Designing a minibinder against a RAMA domain-containing protein from Bacillales

The target's sequence: MDKSLSLTVKRSKGGTRRTLPKIDAMLDWGVVKEGDIIVAKDRGNEGVLQANGNILADDKELSLQAWLKEIYGWSSVQTYVFAIHKQSGKSLSAIREEYMEHQAKDVSNNL

The starting binder's sequence: QYPFDDDSEENERRFNELIRLVVKNGGSIASLPEEIARLAREKGYDEEFYYEFAKKNPEQMEILFRDYLGL

Predicted complex (target, then binder):
Amino acid sequence: MDKSLSLTVKRSKGGTRRTLPKIDAMLDWGVVKEGDIIVAKDRGNEGVLQANGNILADDKELSLQAWLKEIYGWSSVQTYVFAIHKQSGKSLSAIREEYMEHQAKDVSNNL
Amino acid sequence: QYPFDDDSEENERRFNELIRLVVKNGGSIASLPEEIARLAREKGYDEEFYYEFAKKNPEQMEILFRDYLGL
């Protein structure tokens, strides 16, 4: 029974947006930039990250998710896990997680 | 398919965690959906969601599993 006994998971379900930050936020943070190369995990297809967060590949511009779905032929994809930032060799998911962890420490240190 | 929820990207992170645990525990690709479901239950995650995603996305799971095996 434990923690799940009460309201379990979260004390409050207040905010209407509880998703992780997306590519637009990552561009705002500066952890990725327009012109960076994104590589499809395991497949190696490359595209160029645009300022609006889309991927330009083969003279076609698609959202990050649509681009990956087209490559794999899947109806569902873990977009940020399968998008690899070529320069760093890390997935967009890993880059986002590292930034968010670093941001939390900076707030703590800047008390 | 699966309805989006408030923390769908957090579910990506949880999948990474669960798959890594299956690899660490010596699990196999053949039993991956069952192992993920069991571990999700142990962590208080939505067992059915993780089981169904893994069952319905076998190629995606295989790629992730093989990637973690290289560690």
């Amino acid at each position: 029974m434990d923690k799940s006994l009460s309201l379990t998971v979260k004390r409050s379900k207040g905010g209407t947006r509880r998703t992780l930050p997306k590519i637009d936020a990552m561009l705002d943070w500066g952890v990725v930039k327009e012109g960076d190369i994104i590589v499809a995990k395991d497949r190696g297809n490359e595209g160029v990250l645009q300022a609006n967060g889309n991927i330009l590949a083969d003279d076609k511009e698609l959202s990050l998710q649509a681009w990956l779905k087209e490559i794999y032929g899947w109806s569902s994809v873990q977009t940020y896990v399968f998008a690899i930032h070529k320069q760093s060799g890390k997935s967009l998911s890993a880059i986002r997680e590292e930034y968010m962890e670093h941001q939390a420490k900076d707030v703590s240190n800047n008390l | 398919q699966y309805p989006f929820d408030d923390d769908s990207e957090e579910n990506e992170r949880r999948f990474n965690e669960l798959i890594r645990l299956v690899v660490k525990n010596g699990g196999s690709i053949a039993s991956l959906p069952e192992e993920i479901a069991r571990l999700a239950r142990e962590k208080g995650y939505d067992e059915e969601f993780y089981y169904e995603f893994a069952k319905k996305n076998p190629e995606q799971m295989e790629i992730l599993f093989r990637d973690y095996l290289g560690l």

Every structure and outcome here comes from computer prediction, and none has been confirmed by experiment.

1. The binder's E12, in helix 1, rests on the target's V81 and forms a salt bridge with its R96. Would E12V hurt how the binder sticks? No, the prediction shows no real effect, so the starting binder remains the working design. The binder shifts and V12 settles against the target's Q78, while binder E9 takes over the bridge to R96 and binder N16 hydrogen-bonds to Q78. These gains may offset the loss.

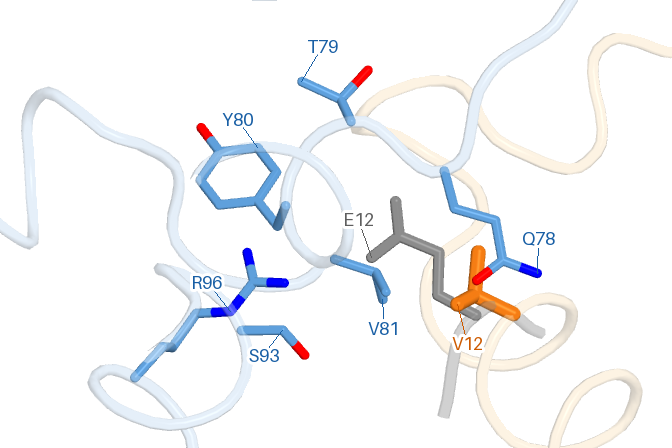
E12V near the target's Q78, V81 and R96, with the old side chain gray, the new one orange and target residues blue. Only one of the repeated predictions is pictured each time, with dashes for its possible hydrogen bonds; only those that persist from model to model count as bonds in the text.

2. Do Q1D, D5H, E12I and E59L together weaken the binder's hold? Its loop residues Q1 and D5 have no steady contacts, E12 meets the target's V81 and R96, and E59, in helix 4, pairs with the target's R43 and both packs against and hydrogen-bonds to its W74. Yes, the predicted hold weakens, and the mutations are dropped. The model cannot place this variant reliably. Since valine was tolerated at position 12, the lost charge at 59 is a suspect, though this step cannot isolate it.

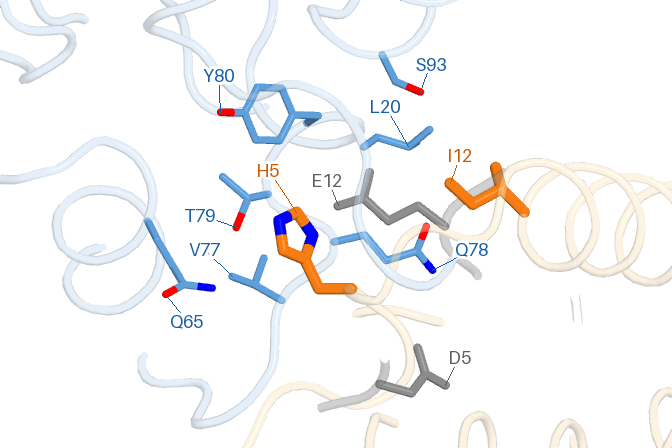
E12I and D5H, with target residues including Q65, Q78 and Y80.

3. What happens to predicted affinity with E12Q and F15M, when the binder's E12 touches the target's V81 and R96 and its F15, in the same helix, only grazes Q78? It rises, and this becomes the working design. In a shifted pose, Q12 lies against the target's Q78, binder N16 hydrogen-bonds to that same residue, and M15 has no steady partner. A neutral amide may suit this spot, but E12V made similar contacts without a gain, so the credit stays with the pair.

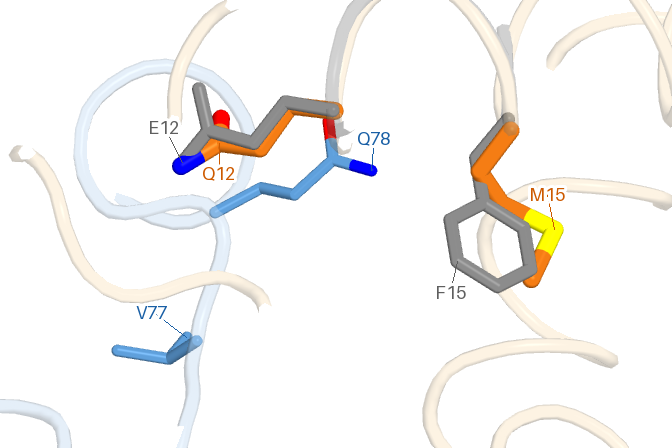
E12Q and F15M beside the target's V77 and Q78.

4. Is N16I bad news for binding, given that hydrogen bond from the binder's helix 1 to the target's Q78? Yes, it is predicted to be very bad news, and N16 stays. No dependable pose emerges. Isoleucine's side chain can neither donate nor accept a hydrogen bond, so the likely cause is that Q78 loses a polar partner.

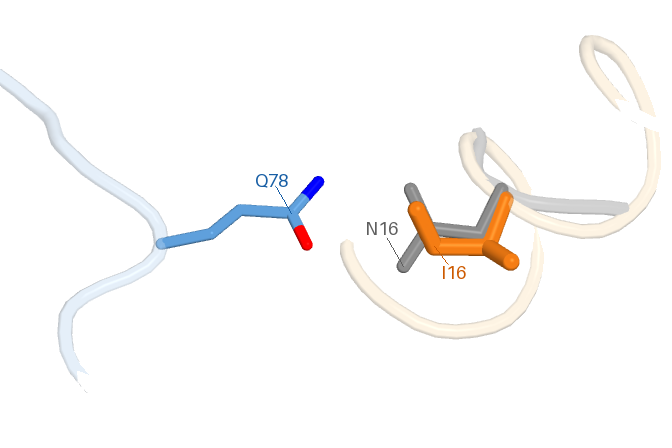
N16I, superimposed on the earlier pose beside the target's Q78.

5. How do E9S, Q12M, I63L and D67S change binding? In the binder's helix 1, E9 lies on the target's T19 and L20, hydrogen-bonds to the L20 backbone and pairs with K22, while Q12 touches Q78. In helix 4, I63 sits against the target's K41, D42 and F82, and D67 pairs with K41. Predicted binding erodes severely, and nothing is kept. The binder's placement becomes uncertain. Removing the acids that face the target's lysines could explain this, although any of the four mutations may contribute.

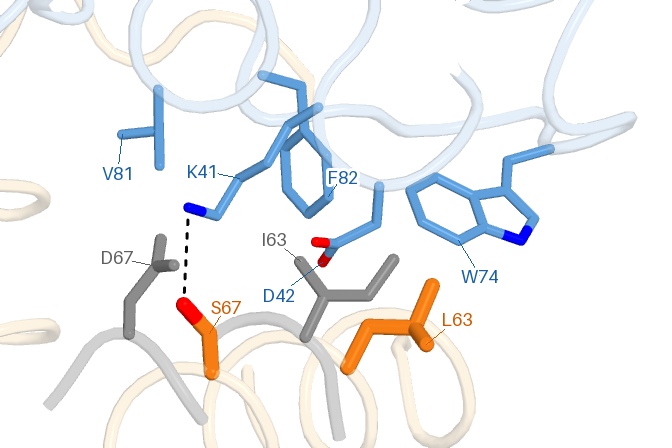
I63L and D67S near the target's K41, D42 and F82.

6. Would you expect Y2F, D6S, E9R and R13K to loosen the hold? The binder's Y2, D6 and R13 merely brush the target's S75, R17 and R18, respectively, whereas E9 engages T19, L20 and K22. Yes, the computed hold loosens greatly, and the working design stands. There is no trustworthy pose to inspect. E9R is the likeliest culprit, because it puts a positive charge where the target offers a lysine, but it is not tested alone.

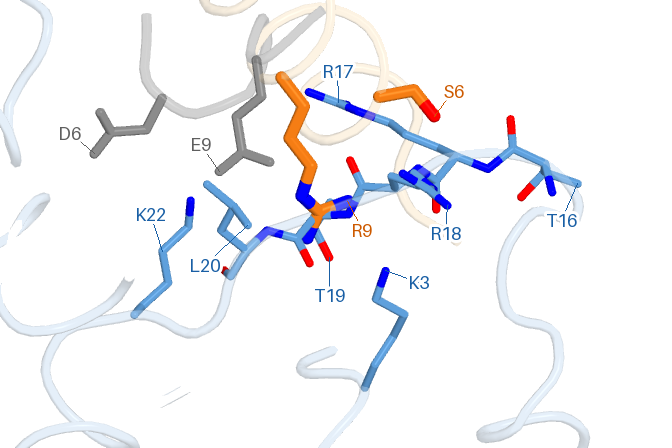
E9R and D6S, superimposed on the earlier pose near the target's R17, L20 and K22.

7. The binder's Q60, in helix 4, packs against the target's W74 and F82 and hydrogen-bonds to the backbone of S76 and Q78. Would Q60E hurt? Yes, it is predicted to hurt badly, so Q60 stays. The model finds no convincing arrangement. Glutamate has nearly the same shape, but it cannot donate a hydrogen bond as glutamine does, and its charge is probably costly to bury beside aromatic rings.

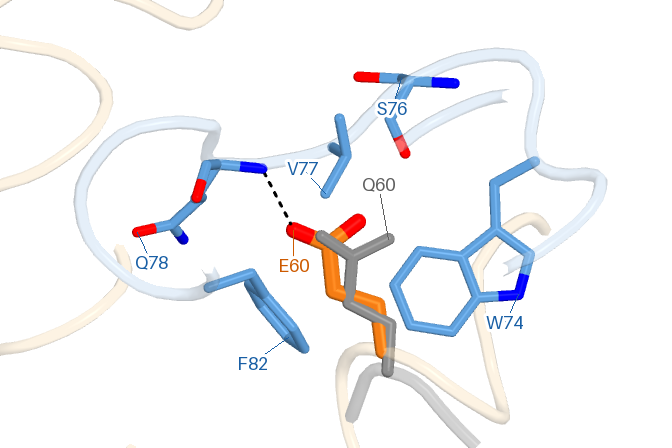
Q60E among the target's W74, S76, Q78 and F82.

8. Do D5S and N16L reduce the binder's grip, when its D5 has no lasting contact and its N16 hydrogen-bonds to the target's Q78? Yes, the predicted grip is much reduced, and both are discarded. The pose is left unresolved. D5S may play a part, but the result echoes step 4 and suggests that a hydrophobic side chain cannot stand in for the amide at 16.

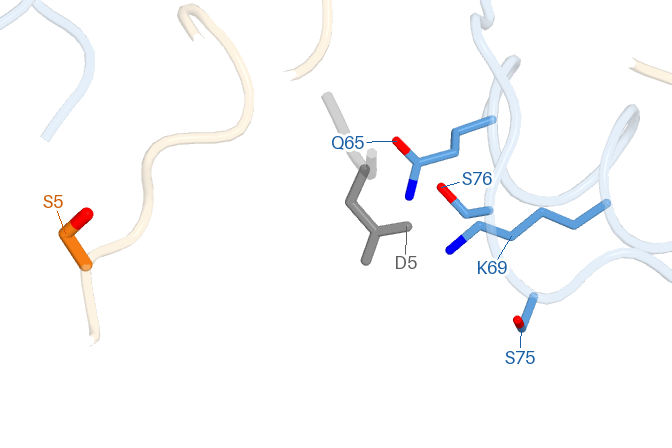
D5S, superimposed on the earlier pose near the target's Q65, K69 and S76.

9. How does predicted affinity respond to F4P, D6P, V23I and E42R? Of these binder residues, only D6 reaches the target, lightly, at R17; F4 in the opening loop, V23 in helix 1 and E42 in helix 2 have no steady contacts. It falls steeply, and the set is dropped. The binder shifts, with P6 skimming the target's S76 and Q78. Binder E9 loses its hydrogen bond to L20, and binder Q12 and N16 lose Q78. The rigid prolines may reshape the loop and so displace helix 1.

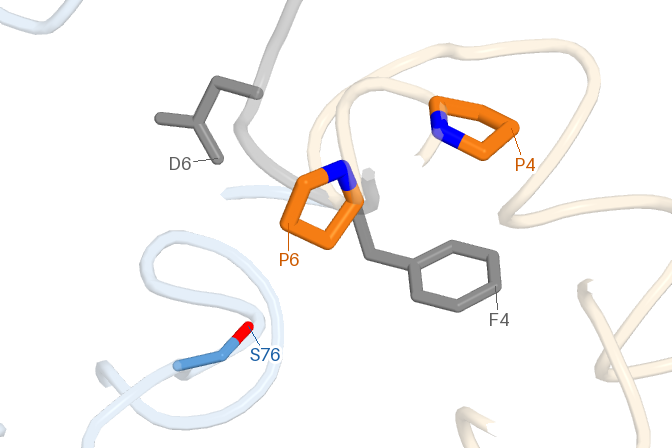
D6P and F4P, shown with the target's S76.

10. Is F4L, at a binder loop position with no steady target contact, bad news for binding? No, the prediction is good news, and L4 joins the working design. Leucine finds no lasting partner either, and binder R66 even loses a salt bridge to the target's D42. The contacts do not explain this gain.

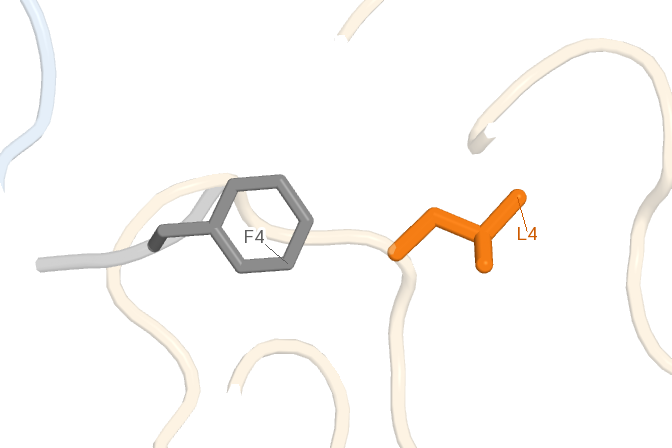
F4L, with no target residue close enough to draw.

11. What do D6E and D46E do to binding, when neither of these binder loop aspartates now touches the target steadily? They leave predicted binding about as it is, and neither is carried forward from this step. The backbone of E6 hydrogen-bonds to the target's S76, E46 has no steady partner, and binder E9 stops packing on the target's T19. Gain and loss may simply cancel.

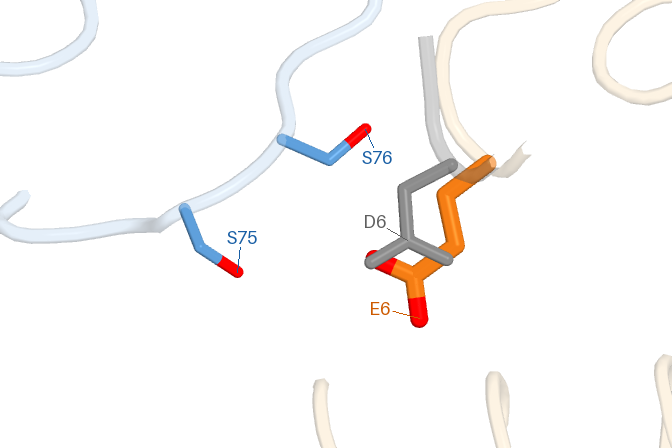
D6E beside the target's S75 and S76.

12. Would you expect D6E, V23I, E62A and L69A to loosen the hold? They lie in the binder's opening loop, helix 1 and helix 4, and none of the old residues has a steady target contact. No, the modelled hold tightens, and all four enter the working design. The E6 backbone again bonds to the target's S76, and binder R66 regains its bridge to the target's D42. The other new residues stay out of steady contact. Perhaps removing the nearby acid at 62 frees R66 for the target, but no mutation can be credited individually.

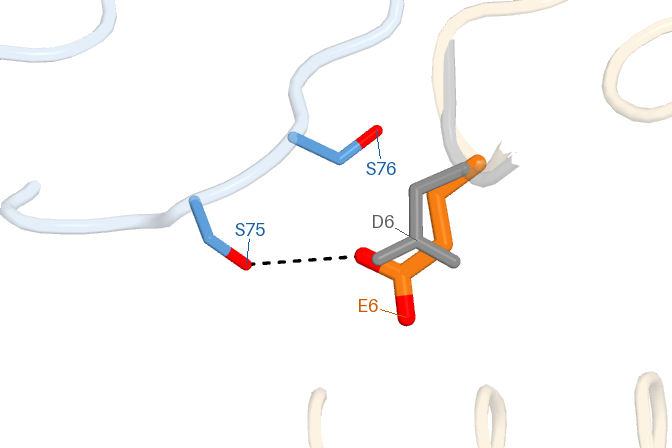
D6E next to the target's S75 and S76.

13. The binder's loop residue D7 now pairs with the target's K69 and hydrogen-bonds to S76, while its Q12 bonds to the V77 backbone and rests on Q78. Would D7S and Q12H hurt? Yes, the predicted harm is large, and both are rejected. S7 only grazes the target's Q65 and S76, and H12 keeps the Q78 packing without the backbone bond. Serine is short and uncharged, and a histidine ring offers different bonding geometry from an amide, so either could be responsible.

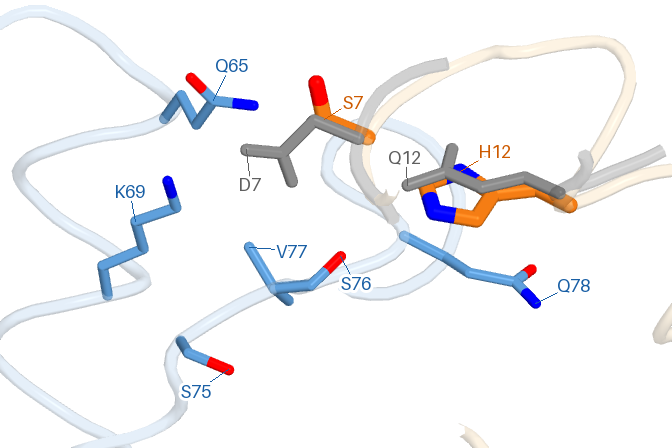
D7S and Q12H near the target's K69, S76, V77 and Q78.

14. Does G70A weaken the hold, given that the binder's G70, at the end of helix 4, makes no steady contact? No, the predicted hold becomes firmer, and A70 is kept. It has no steady target partner either. Alanine favors a helix more than glycine does, so it may stabilize the segment that carries the binder's Q60, I63 and D67.

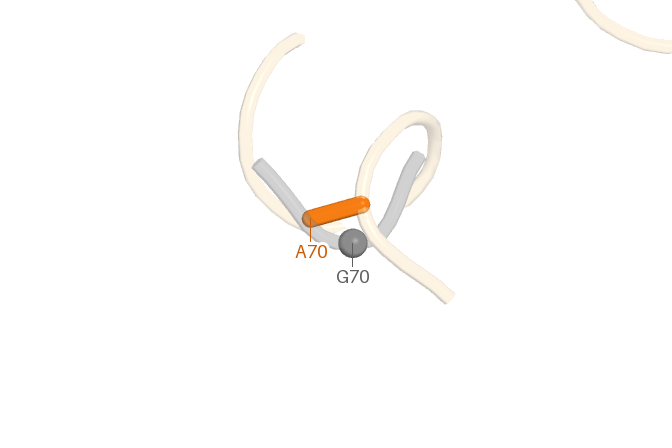
G70A, with no target residue near enough to show.

15. Where does predicted affinity go with E59I, when the binder's E59 pairs with the target's R43 and lies against W74? It falls sharply, so E59 stays. Isoleucine still packs on W74, but the salt bridge is gone and the binder shifts. Binder D7 and Q12 lose their hydrogen bonds to the target's S76 and V77. Together with step 2, this suggests that the charge pair helps position the whole binder, a job that hydrophobic packing does not replace.

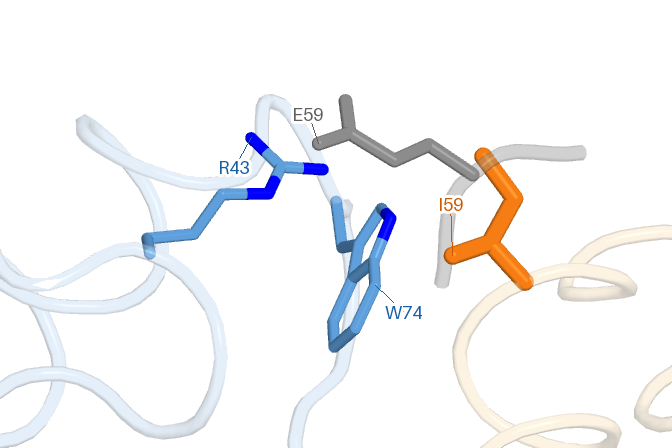
E59I beside the target's R43 and W74.

16. Are E9D and N57H bad news for binding? The binder's E9 packs on the target's L20, bonds to its backbone and pairs with K22 and R96, while the binder's loop residue N57 just brushes S76. No, they are predicted to be good news, and both join the working design. D9 gives up R96 but keeps L20 and K22 and adds packing on T19. H57 lies against S76, and binder K56 gains a hydrogen bond to the target's S75. Unlike the serine and arginine tried at 9, aspartate preserves the negative charge, though the gain could come from either mutation.

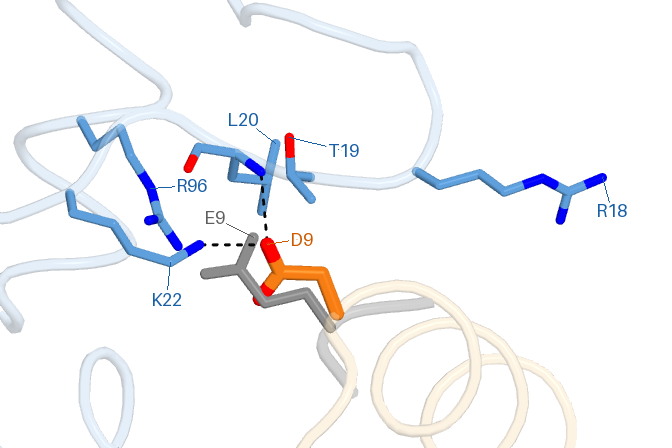
E9D near the target's T19, L20, K22 and R96.

The design from step 16 is the best overall, with a confidently modelled interface and far better predicted binding than the start. It carries F4L, D6E, E9D, E12Q, F15M, V23I, N57H, E62A, L69A and G70A.

Its sequence: QYPLDEDSDENQRRMNELIRLVIKNGGSIASLPEEIARLAREKGYDEEFYYEFAKKHPEQMAILFRDYAAL

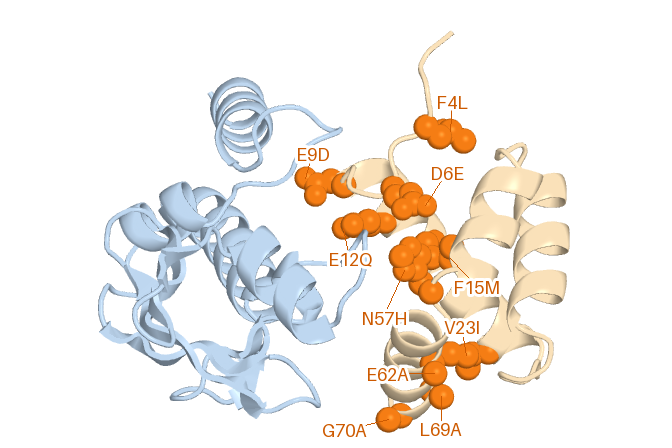
The whole final complex, with the target pale blue, the binder pale orange and the side chains changed from the start as orange spheres.

What does this target want from a binder? The predictions favor close engagement of its loop from W74 to Q78. Single mutations give the clearest evidence: the binder does best with a neutral amide at Q60, bonding to that loop's backbone, a polar partner for Q78 at N16, and an acid at E59, facing R43. Binder Q12 adds a backbone bond to V77, and binder E6, K56 and H57 meet S75 and S76. The binder's hydrophobic I63 and L64 cover the target's F82.

Around this center, the predictions favor acids at binder positions 7, 9 and 67, opposite the target's K69, K22 and K41, although these are only changed in combinations. Binder R66 supplies the opposite charge for the target's D42. Away from the contacts, leucine at 4 and alanine at 70 each improve predicted binding. The changes to avoid are a negative charge at 60 and hydrophobic replacements at 16 or 59 and, less certainly, loss of the flanking acids or prolines in the binder's opening loop.